# Designing an antibody against a Burkholderia Cro/Cl family regulator

A histidine in a short loop between two helices is the landmark of this site, with glutamates and arginines nearby and the N-terminal helix alongside. The target is a Cro/Cl family transcriptional regulator from Burkholderia, possibly a single domain of it, and the binder is an antibody Fv. All structures and binding changes described here come from computation, and none is a laboratory measurement.

Target sequence: MNKLLAFINGMAVAARANFCARIGASEGYLRKAISVGHNLGAGLCVRIERESSHEVTRRDLRPDDWQDIWPELTEQKEVA

Starting Fv: VH: QVQLVQSGAEVKKPGSSVKVSCKASGGTFNNHAISWVRQAPGQGLEWMGGIYSRYGTTNYAQKFQGRVTITADESSAYMELSSLRSEDTAVYYCATLDYYSGRDGFDYWGQGTLVTVSS VL: DIQMTQSPSTLSASVGDRVTITCRASQNIEKYLAWYQQKPGKAPNLLIYKADKLFTGVPSRFSGSGSGTEFTLTISSLQPDDLATYYCQQSFFLRTFGQGTKVEVK

Folding the sequences together gives this model.
Amino acid sequence: MNKLLAFINGMAVAARANFCARIGASEGYLRKAISVGHNLGAGLCVRIERESSHEVTRRDLRPDDWQDIWPELTEQKEVA
Amino acid sequence: QVQLVQSGAEVKKPGSSVKVSCKASGGTFNNHAISWVRQAPGQGLEWMGGIYSRYGTTNYAQKFQGRVTITADESSAYMELSSLRSEDTAVYYCATLDYYSGRDGFDYWGQGTLVTVSS
Amino acid sequence: DIQMTQSPSTLSASVGDRVTITCRASQNIEKYLAWYQQKPGKAPNLLIYKADKLFTGVPSRFSGSGSGTEFTLTISSLQPDDLATYYCQQSFFLRTFGQGTKVEVK
Repeated sequence: MNKLLAFINGMAVAARANFCARIGASEGYLRKAISVGHNLGAGLCVRIERESSHEVTRRDLRPDDWQDIWPELTEQKEVA
Repeated sequence: QVQLVQSGAEVKKPGSSVKVSCKASGGTFNNHAISWVRQAPGQGLEWMGGIYSRYGTTNYAQKFQGRVTITADESSAYMELSSLRSEDTAVYYCATLDYYSGRDGFDYWGQGTLVTVSS
Repeated sequence: DIQMTQSPSTLSASVGDRVTITCRASQNIEKYLAWYQQKPGKAPNLLIYKADKLFTGVPSRFSGSGSGTEFTLTISSLQPDDLATYYCQQSFFLRTFGQGTKVEVK
């Protein structure tokens, strides 16, 4: 979540507004979720990864449970 | 494993543009972020920007914002640098990040493309 | 921009020596730090990712440590093949390389 905060803070105001529109979430919602430590929904995490050009990944956003949500991101093929 | 083959060396005049290509050999860029990194003679590495090839979204280093354009398709990535100056003389590398790996470092690098800017 | 400063800029050591290279970030980058080796005339190769994780195929004499603002690359027993320039790179916000550390073998 700190990576997302750094990414948001590193954008110009207009770029931030455009980014938030493309991911379908307000800047205020994102900053509140970061501040209180709430997990973002899985769909929003995917959209953030896409619209940040992989600068903020699903693993960055859900460090404790990304494996349960996106098992396909595991580096090893363990189960077919 | 992706192998990266870049276009050949170029000599350009100041004020012109250059477009360097990077091709995946034996694979595609579908699940990769591709970055461009340059190195001036005798100098260190400098990240220019990157593209998430699946969606075409880009990020650029502030120094190059407005002068660099990065594009990609399934098997190739391109970097175009405009308004060239002598300081842009460098070897330009493409490098990949496999987004499935969870590594934040560049796994594979192209051989580099020398771009010389001289009058 | 997050500035990355390496020290030393140049290092000369004998085969078998323990070599330590440091990298300092201008702000907290957590563990979003990679190390690269670049041999003369060649593209860089990834050594370490996420500050302390060894990339596949990299010899075990290489190790990384640190978090936050200070990071270290260690070569436990320098080999002739380790003649190279080493770069750190942050990925916390965009990407920035350190200026490099040239390692010379005596």

Numbering runs sequentially along each chain, without an antibody numbering scheme. In the starting model, CDR-H2 covers target residues Glu49 to Glu55, which include the landmark His54, while CDR-H3 reaches His54, Arg59 and the C-terminal region. The light chain lies along the target's N-terminal helix and also meets its Glu55 and Asp60. Each mutant adds one swap to the best design so far and is compared with that design.

## Light-chain F92E

With F92E in CDR-L3, computed binding goes down sharply. Light-chain Phe92 rests against target Asn2, Lys3 and Ala6, whereas the glutamate mutant cannot be placed on the target with confidence. A negative charge might seem a good partner for the lysine, but covering this helix with a broad nonpolar ring probably matters more. Phenylalanine stays.

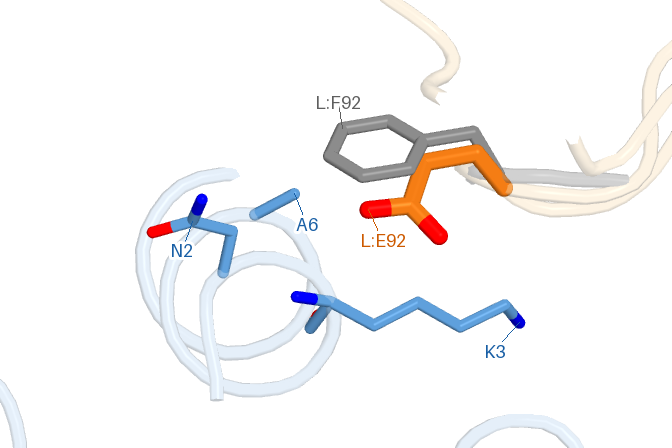
Light-chain F92E, laid onto the earlier design's pose beside target Asn2, Lys3 and Ala6, with the old side chain gray, the new one orange and target residues blue. Throughout, dashed lines are the polar contacts of just the one model drawn; only those that persist from model to model count as bonds in the text.

## Heavy-chain I34V

Computed binding stays about level after I34V. Neither isoleucine nor valine at this CDR-H1 position makes lasting contact with the target, which probably explains why one carbon fewer matters so little. Elsewhere, heavy-chain Asn59 stops touching target Glu55, at no evident cost. The swap is not kept.

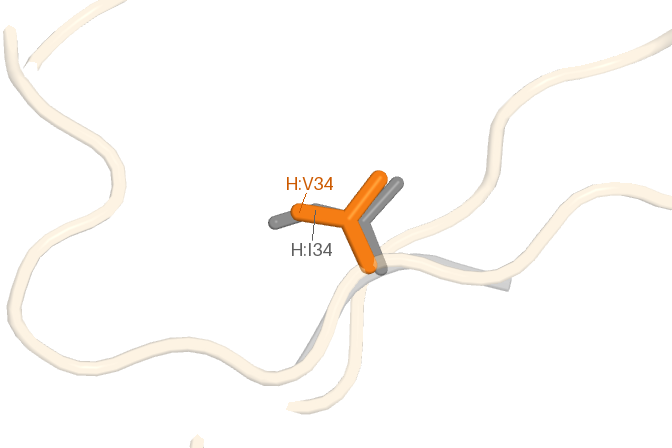
Heavy-chain I34V, with no target residue near enough to be drawn.

## Heavy-chain Y52W

Y52W, in CDR-H2, makes computed binding go up. Heavy-chain Tyr52 lies against target Glu49, Arg50, Ser53 and His54, with a hydrogen bond to Glu49 and a backbone hydrogen bond to Ser53. Tryptophan gives up the Glu49 bond but keeps the rest, and its larger ring may cover this patch more fully.

CDR-H3 contacts change too. Heavy-chain Tyr99 gains a backbone hydrogen bond to target His54, while heavy-chain Tyr100 leaves target Glu72 and heavy-chain Arg103 loses its salt bridge to target Glu75. This mutant becomes the best design so far.

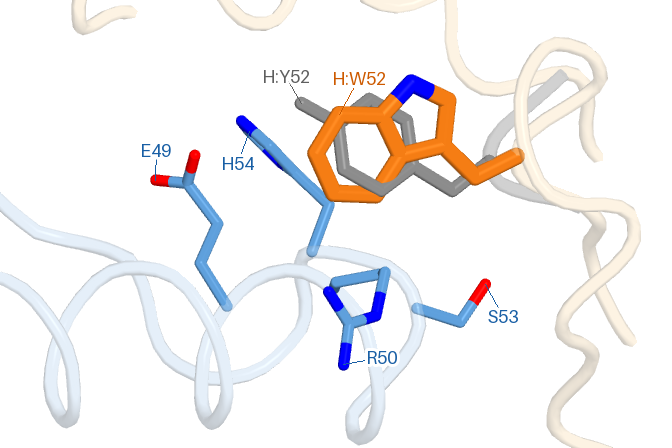
Heavy-chain Y52W beside target Glu49, Arg50, Ser53 and His54.

## Heavy-chain W52F

Computed binding goes down when W52F replaces the new tryptophan. Phenylalanine still touches target Arg50 and Ser53 and keeps the backbone bond, but no longer reaches Glu49 or His54. Tyrosine and tryptophan both contact all four, so the position appears to reward reach as well as aromatic character. Tryptophan is retained.

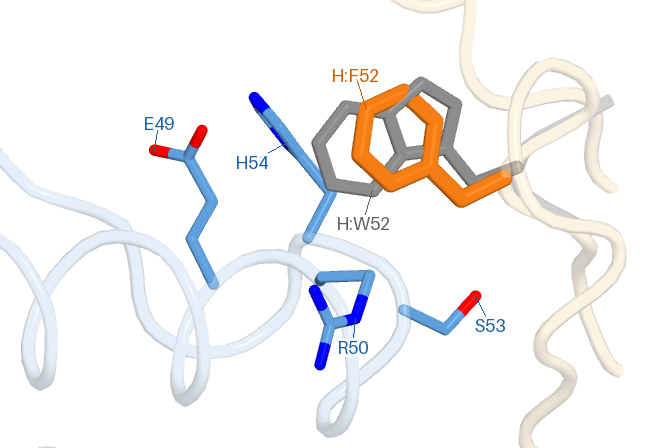
Heavy-chain W52F with target Glu49, Arg50, Ser53 and His54.

## Heavy-chain T57D

T57D sends computed binding far down. In CDR-H2, heavy-chain Thr57 hydrogen-bonds to the backbone of target Arg50, sits against Ser53 and makes a backbone hydrogen bond to that serine. The aspartate mutant has no reliable predicted binding geometry. A likely cause is that a carboxylate cannot donate a hydrogen bond to a backbone carbonyl as a hydroxyl can, and it also brings negative charge near target Glu51. The swap is dropped.

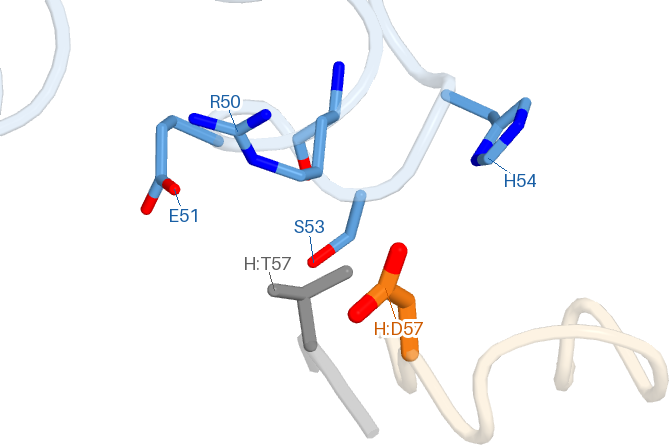
Heavy-chain T57D near target Arg50, Glu51, Ser53 and His54.

## Heavy-chain Y55S

After Y55S, also in CDR-H2, computed binding goes down steeply. Heavy-chain Tyr55 leans on target Arg50, whose flat guanidinium group and long stem suit an aromatic ring. Serine makes no persistent contact, and heavy-chain Trp52 loses its contacts with target Glu49 and Arg50 and its bond to Ser53. Heavy-chain Tyr99 picks up target Glu49 and Leu73 without making up the loss. Tyr55 seems to help seat its whole loop, and it stays.

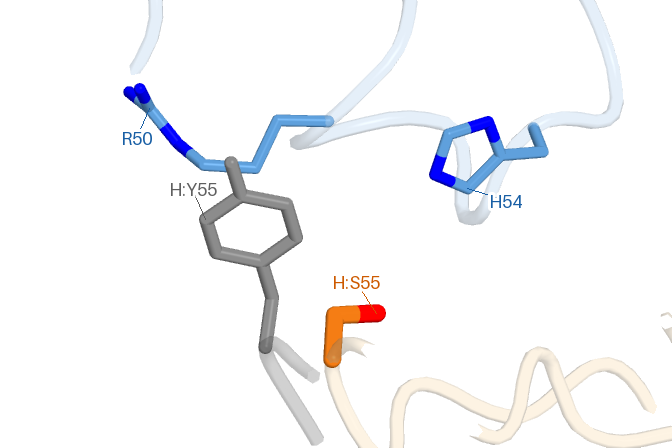
Heavy-chain Y55S with target Arg50 and His54.

## Heavy-chain A33V

With A33V in CDR-H1, computed binding goes up. Heavy-chain Ala33 has no regular contact with the target, but valine reaches His54. Its two methyl groups probably fill a small gap beside the histidine ring. Although heavy-chain Tyr99 loses its backbone bond to that histidine, this mutant takes over as the best design so far, carrying both Y52W and A33V.

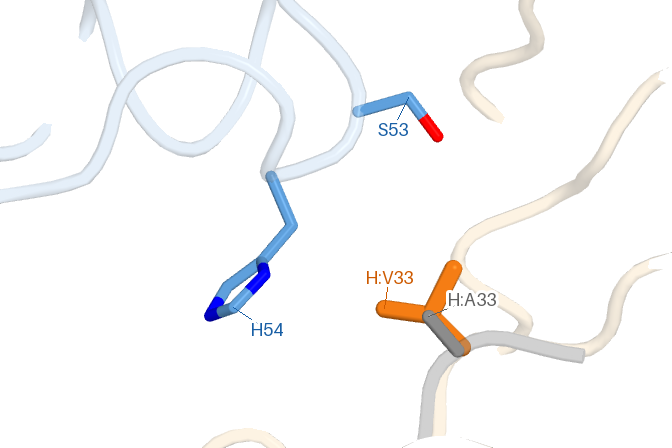
Heavy-chain A33V next to target Ser53 and His54.

## Heavy-chain G102L

Computed binding goes down with G102L in CDR-H3. Heavy-chain Gly102 only grazes target Arg59, whereas leucine presses against Arg59 and Trp66. New hydrogen bonds also form, from heavy-chain Tyr99 to target Glu49 and Arg58 and from the heavy-chain Ser101 backbone to target Arg59. These gains do not explain the decline; the loop may need a backbone shape that glycine adopts more easily. Glycine is kept.

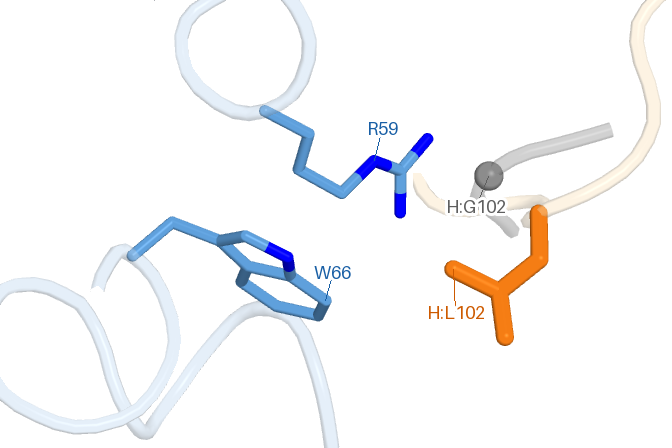
Heavy-chain G102L beside target Arg59 and Trp66.

## Heavy-chain N59V

The CDR-H2 swap N59V takes computed binding down. Heavy-chain Asn59 hydrogen-bonds to the backbone of target Ser52. Valine touches target Ser53 and Glu55 instead but cannot make that bond, and light-chain Leu94 loses both its packing and its backbone bond with Glu55. This polar stretch of the target appears to prefer a hydrogen-bonding partner, so asparagine remains.

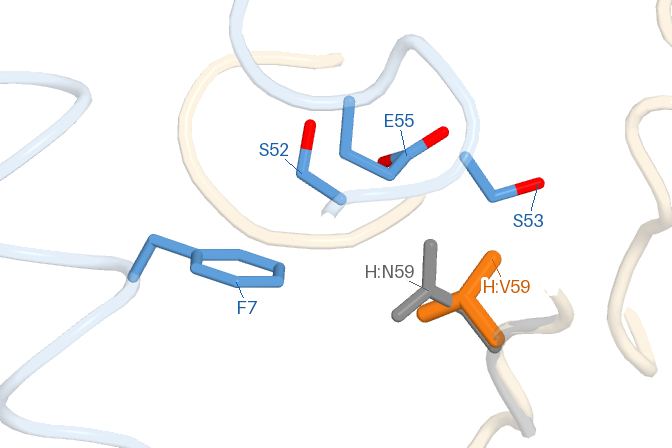
Heavy-chain N59V among target Phe7, Ser52, Ser53 and Glu55.

## Heavy-chain S101R

S101R leaves computed binding essentially unchanged. Heavy-chain Ser101, in CDR-H3, just brushes target Arg59 and Gln76, while arginine extends to Glu78 and forms a salt bridge. That glutamate is almost at the end of the target chain, where an ion pair is probably too exposed and mobile to add much. The swap is not carried forward.

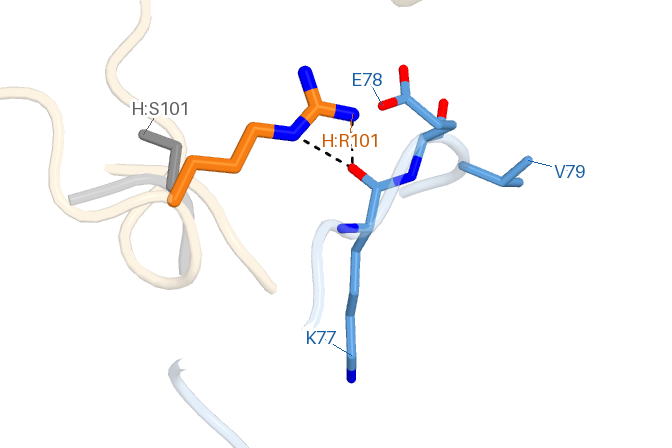
Heavy-chain S101R near target Lys77, Glu78 and Val79.

## Heavy-chain Y55R

Computed binding goes down by a wide margin with Y55R. Like the tyrosine, the arginine lies against target Arg50, but it puts two positive charges close together. Heavy-chain Trp52 also loses touch with target Glu49. Repulsion probably compounds the loss of the ring, and the mutant is set aside.

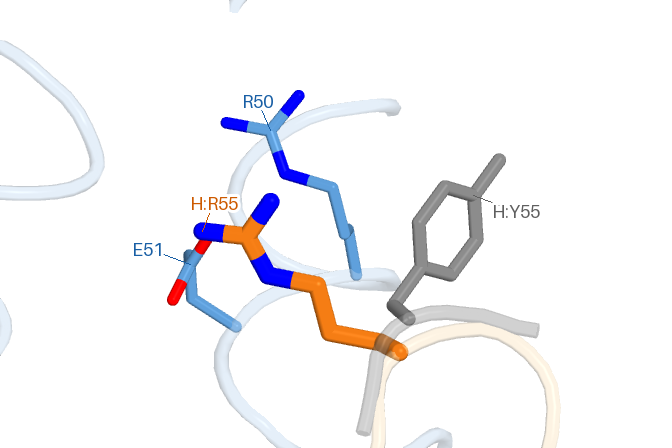
Heavy-chain Y55R with target Arg50 and Glu51.

## Light-chain R95S

Under R95S in CDR-L3, computed binding goes a long way down. Light-chain Arg95 forms a salt bridge with target Glu55, and with the short, neutral serine the model finds no trustworthy arrangement of the complex. This ion pair lies beside the central histidine and may anchor the interface in a way the peripheral one to target Glu78 does not. Arginine stays.

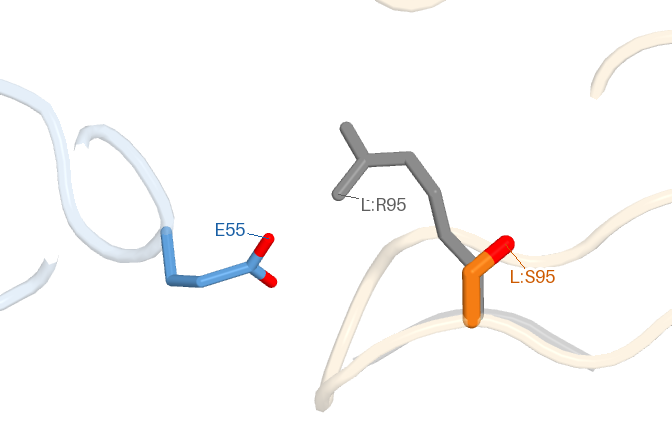
Light-chain R95S, laid onto the earlier design's pose, with target Glu55.

## Heavy-chain Y55F

Y55F brings computed binding down, though less than serine or arginine at this position. Phenylalanine rests on target Arg50 just as tyrosine does, so the contacts do not account for the difference. Together the three swaps suggest that the ring does much of the work and the hydroxyl adds something, perhaps by making the ring a better partner for the cation. Tyrosine is retained.

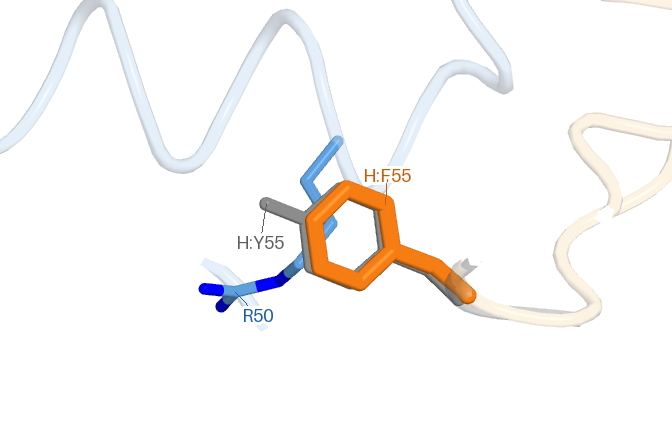
Heavy-chain Y55F against target Arg50.

## Light-chain S91W

With S91W in CDR-L3, computed binding goes down. Serine and tryptophan both make a backbone hydrogen bond to target Lys3, and in the mutant light-chain Phe92 adds another. No lost contact explains the result. The large ring gains no packing on the target and may crowd the antibody's own loops. The swap is discarded.

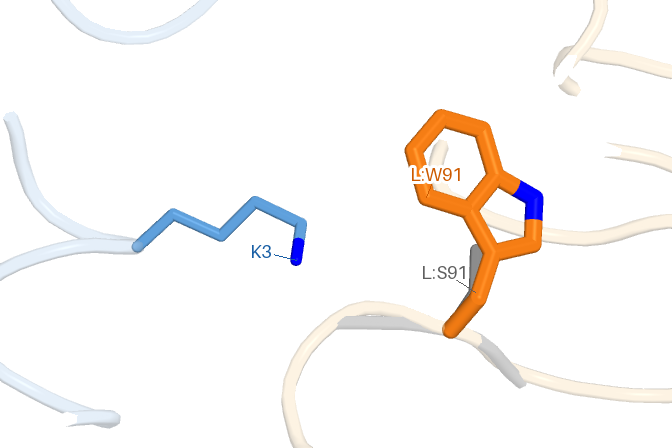
Light-chain S91W beside target Lys3.

## Heavy-chain T57I

Computed binding goes down after T57I. Isoleucine shares threonine's branched shape, keeps the backbone bond to target Ser53 and touches Arg50, Glu51 and Ser53. It has no hydroxyl, however, and the hydrogen bond to the Arg50 backbone disappears, which is the likely cost. Elsewhere, heavy-chain Tyr99 gains a bond to target Arg58, and light-chain Leu94 stops packing against target Glu55. Threonine stays.

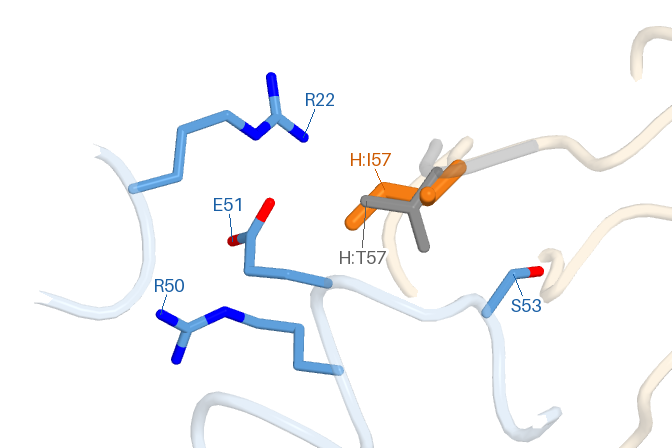
Heavy-chain T57I with target Arg22, Arg50, Glu51 and Ser53.

## Heavy-chain T57Q

T57Q drives computed binding sharply down. Glutamine keeps threonine's contacts with target Ser53, but hydrogen-bonds to Glu51 instead of the Arg50 backbone. Polarity alone therefore seems insufficient. Aspartate, isoleucine and glutamine all fall short, suggesting that the site favors a short, branched side chain with a well-placed hydroxyl. The mutant is not kept.

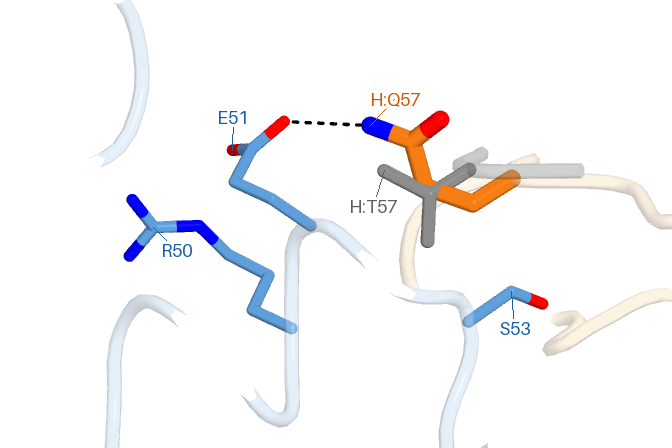
Heavy-chain T57Q with target Arg50, Glu51 and Ser53.

## Heavy-chain Y99T

After Y99T in CDR-H3, computed binding goes up. Heavy-chain Tyr99 packs against target His54, and threonine keeps that contact while restoring the backbone hydrogen bond lost with A33V. The smaller side chain may let the loop settle closer to the histidine. This mutant becomes the best design so far.

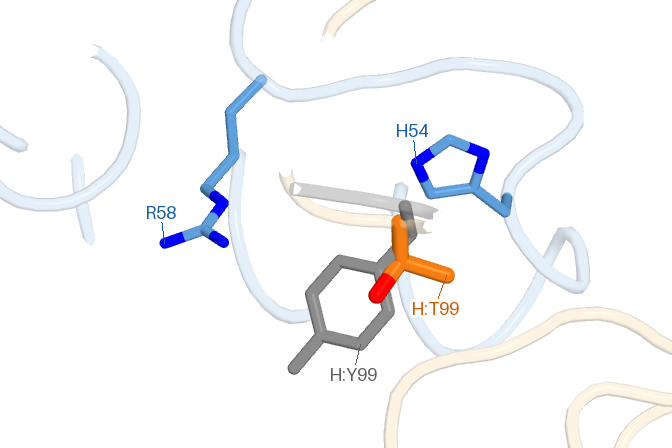
Heavy-chain Y99T near target His54 and Arg58.

## The resulting design

The best design overall carries heavy-chain A33V, Y52W and Y99T, with the light chain unchanged. Its computed binding is far above that of the starting Fv, and its interface is predicted with confidence.

Final Fv: VH: QVQLVQSGAEVKKPGSSVKVSCKASGGTFNNHVISWVRQAPGQGLEWMGGIWSRYGTTNYAQKFQGRVTITADESSAYMELSSLRSEDTAVYYCATLDTYSGRDGFDYWGQGTLVTVSS VL: DIQMTQSPSTLSASVGDRVTITCRASQNIEKYLAWYQQKPGKAPNLLIYKADKLFTGVPSRFSGSGSGTEFTLTISSLQPDDLATYYCQQSFFLRTFGQGTKVEVK

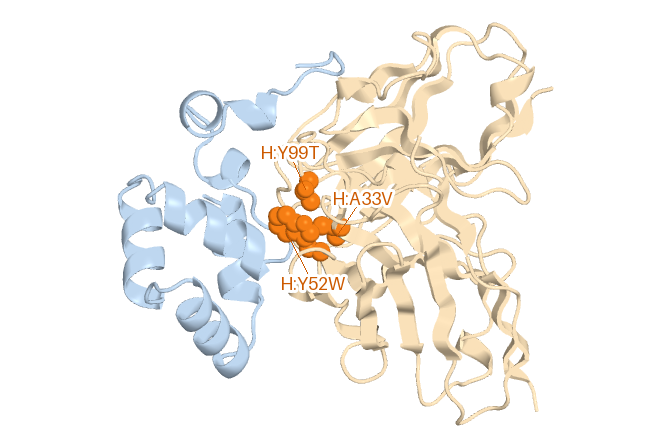
The whole final complex, with the target pale blue, the binder pale orange and the side chains that differ from the start as orange spheres.

## What this target wants from a binder

The predictions favor close packing around target His54, which all three retained swaps touch, as does heavy-chain Leu97. They prefer a large aromatic residue at heavy-chain position 52 and compact, branched side chains at 33 and 99. Beside this cluster, they favor heavy-chain Tyr55 against target Arg50, with heavy-chain Thr57 and Asn59 hydrogen-bonding to the target backbone at Arg50 and Ser52.

On the light chain, the models favor Arg95 paired with target Glu55 and the Phe92 ring on the N-terminal helix. Light-chain Glu30, Tyr32 and Phe93 and heavy-chain Tyr100 also contact the target, but their importance is untested.

The predictions disfavor a positive charge facing target Arg50, acidic residues at heavy-chain 57 or light-chain 92, and added bulk at heavy-chain 102 or light-chain 91. A salt bridge to the target's tail brings no clear computed gain, and extra contacts do not appear to compensate for losing a well-placed hydrogen bond to the target backbone.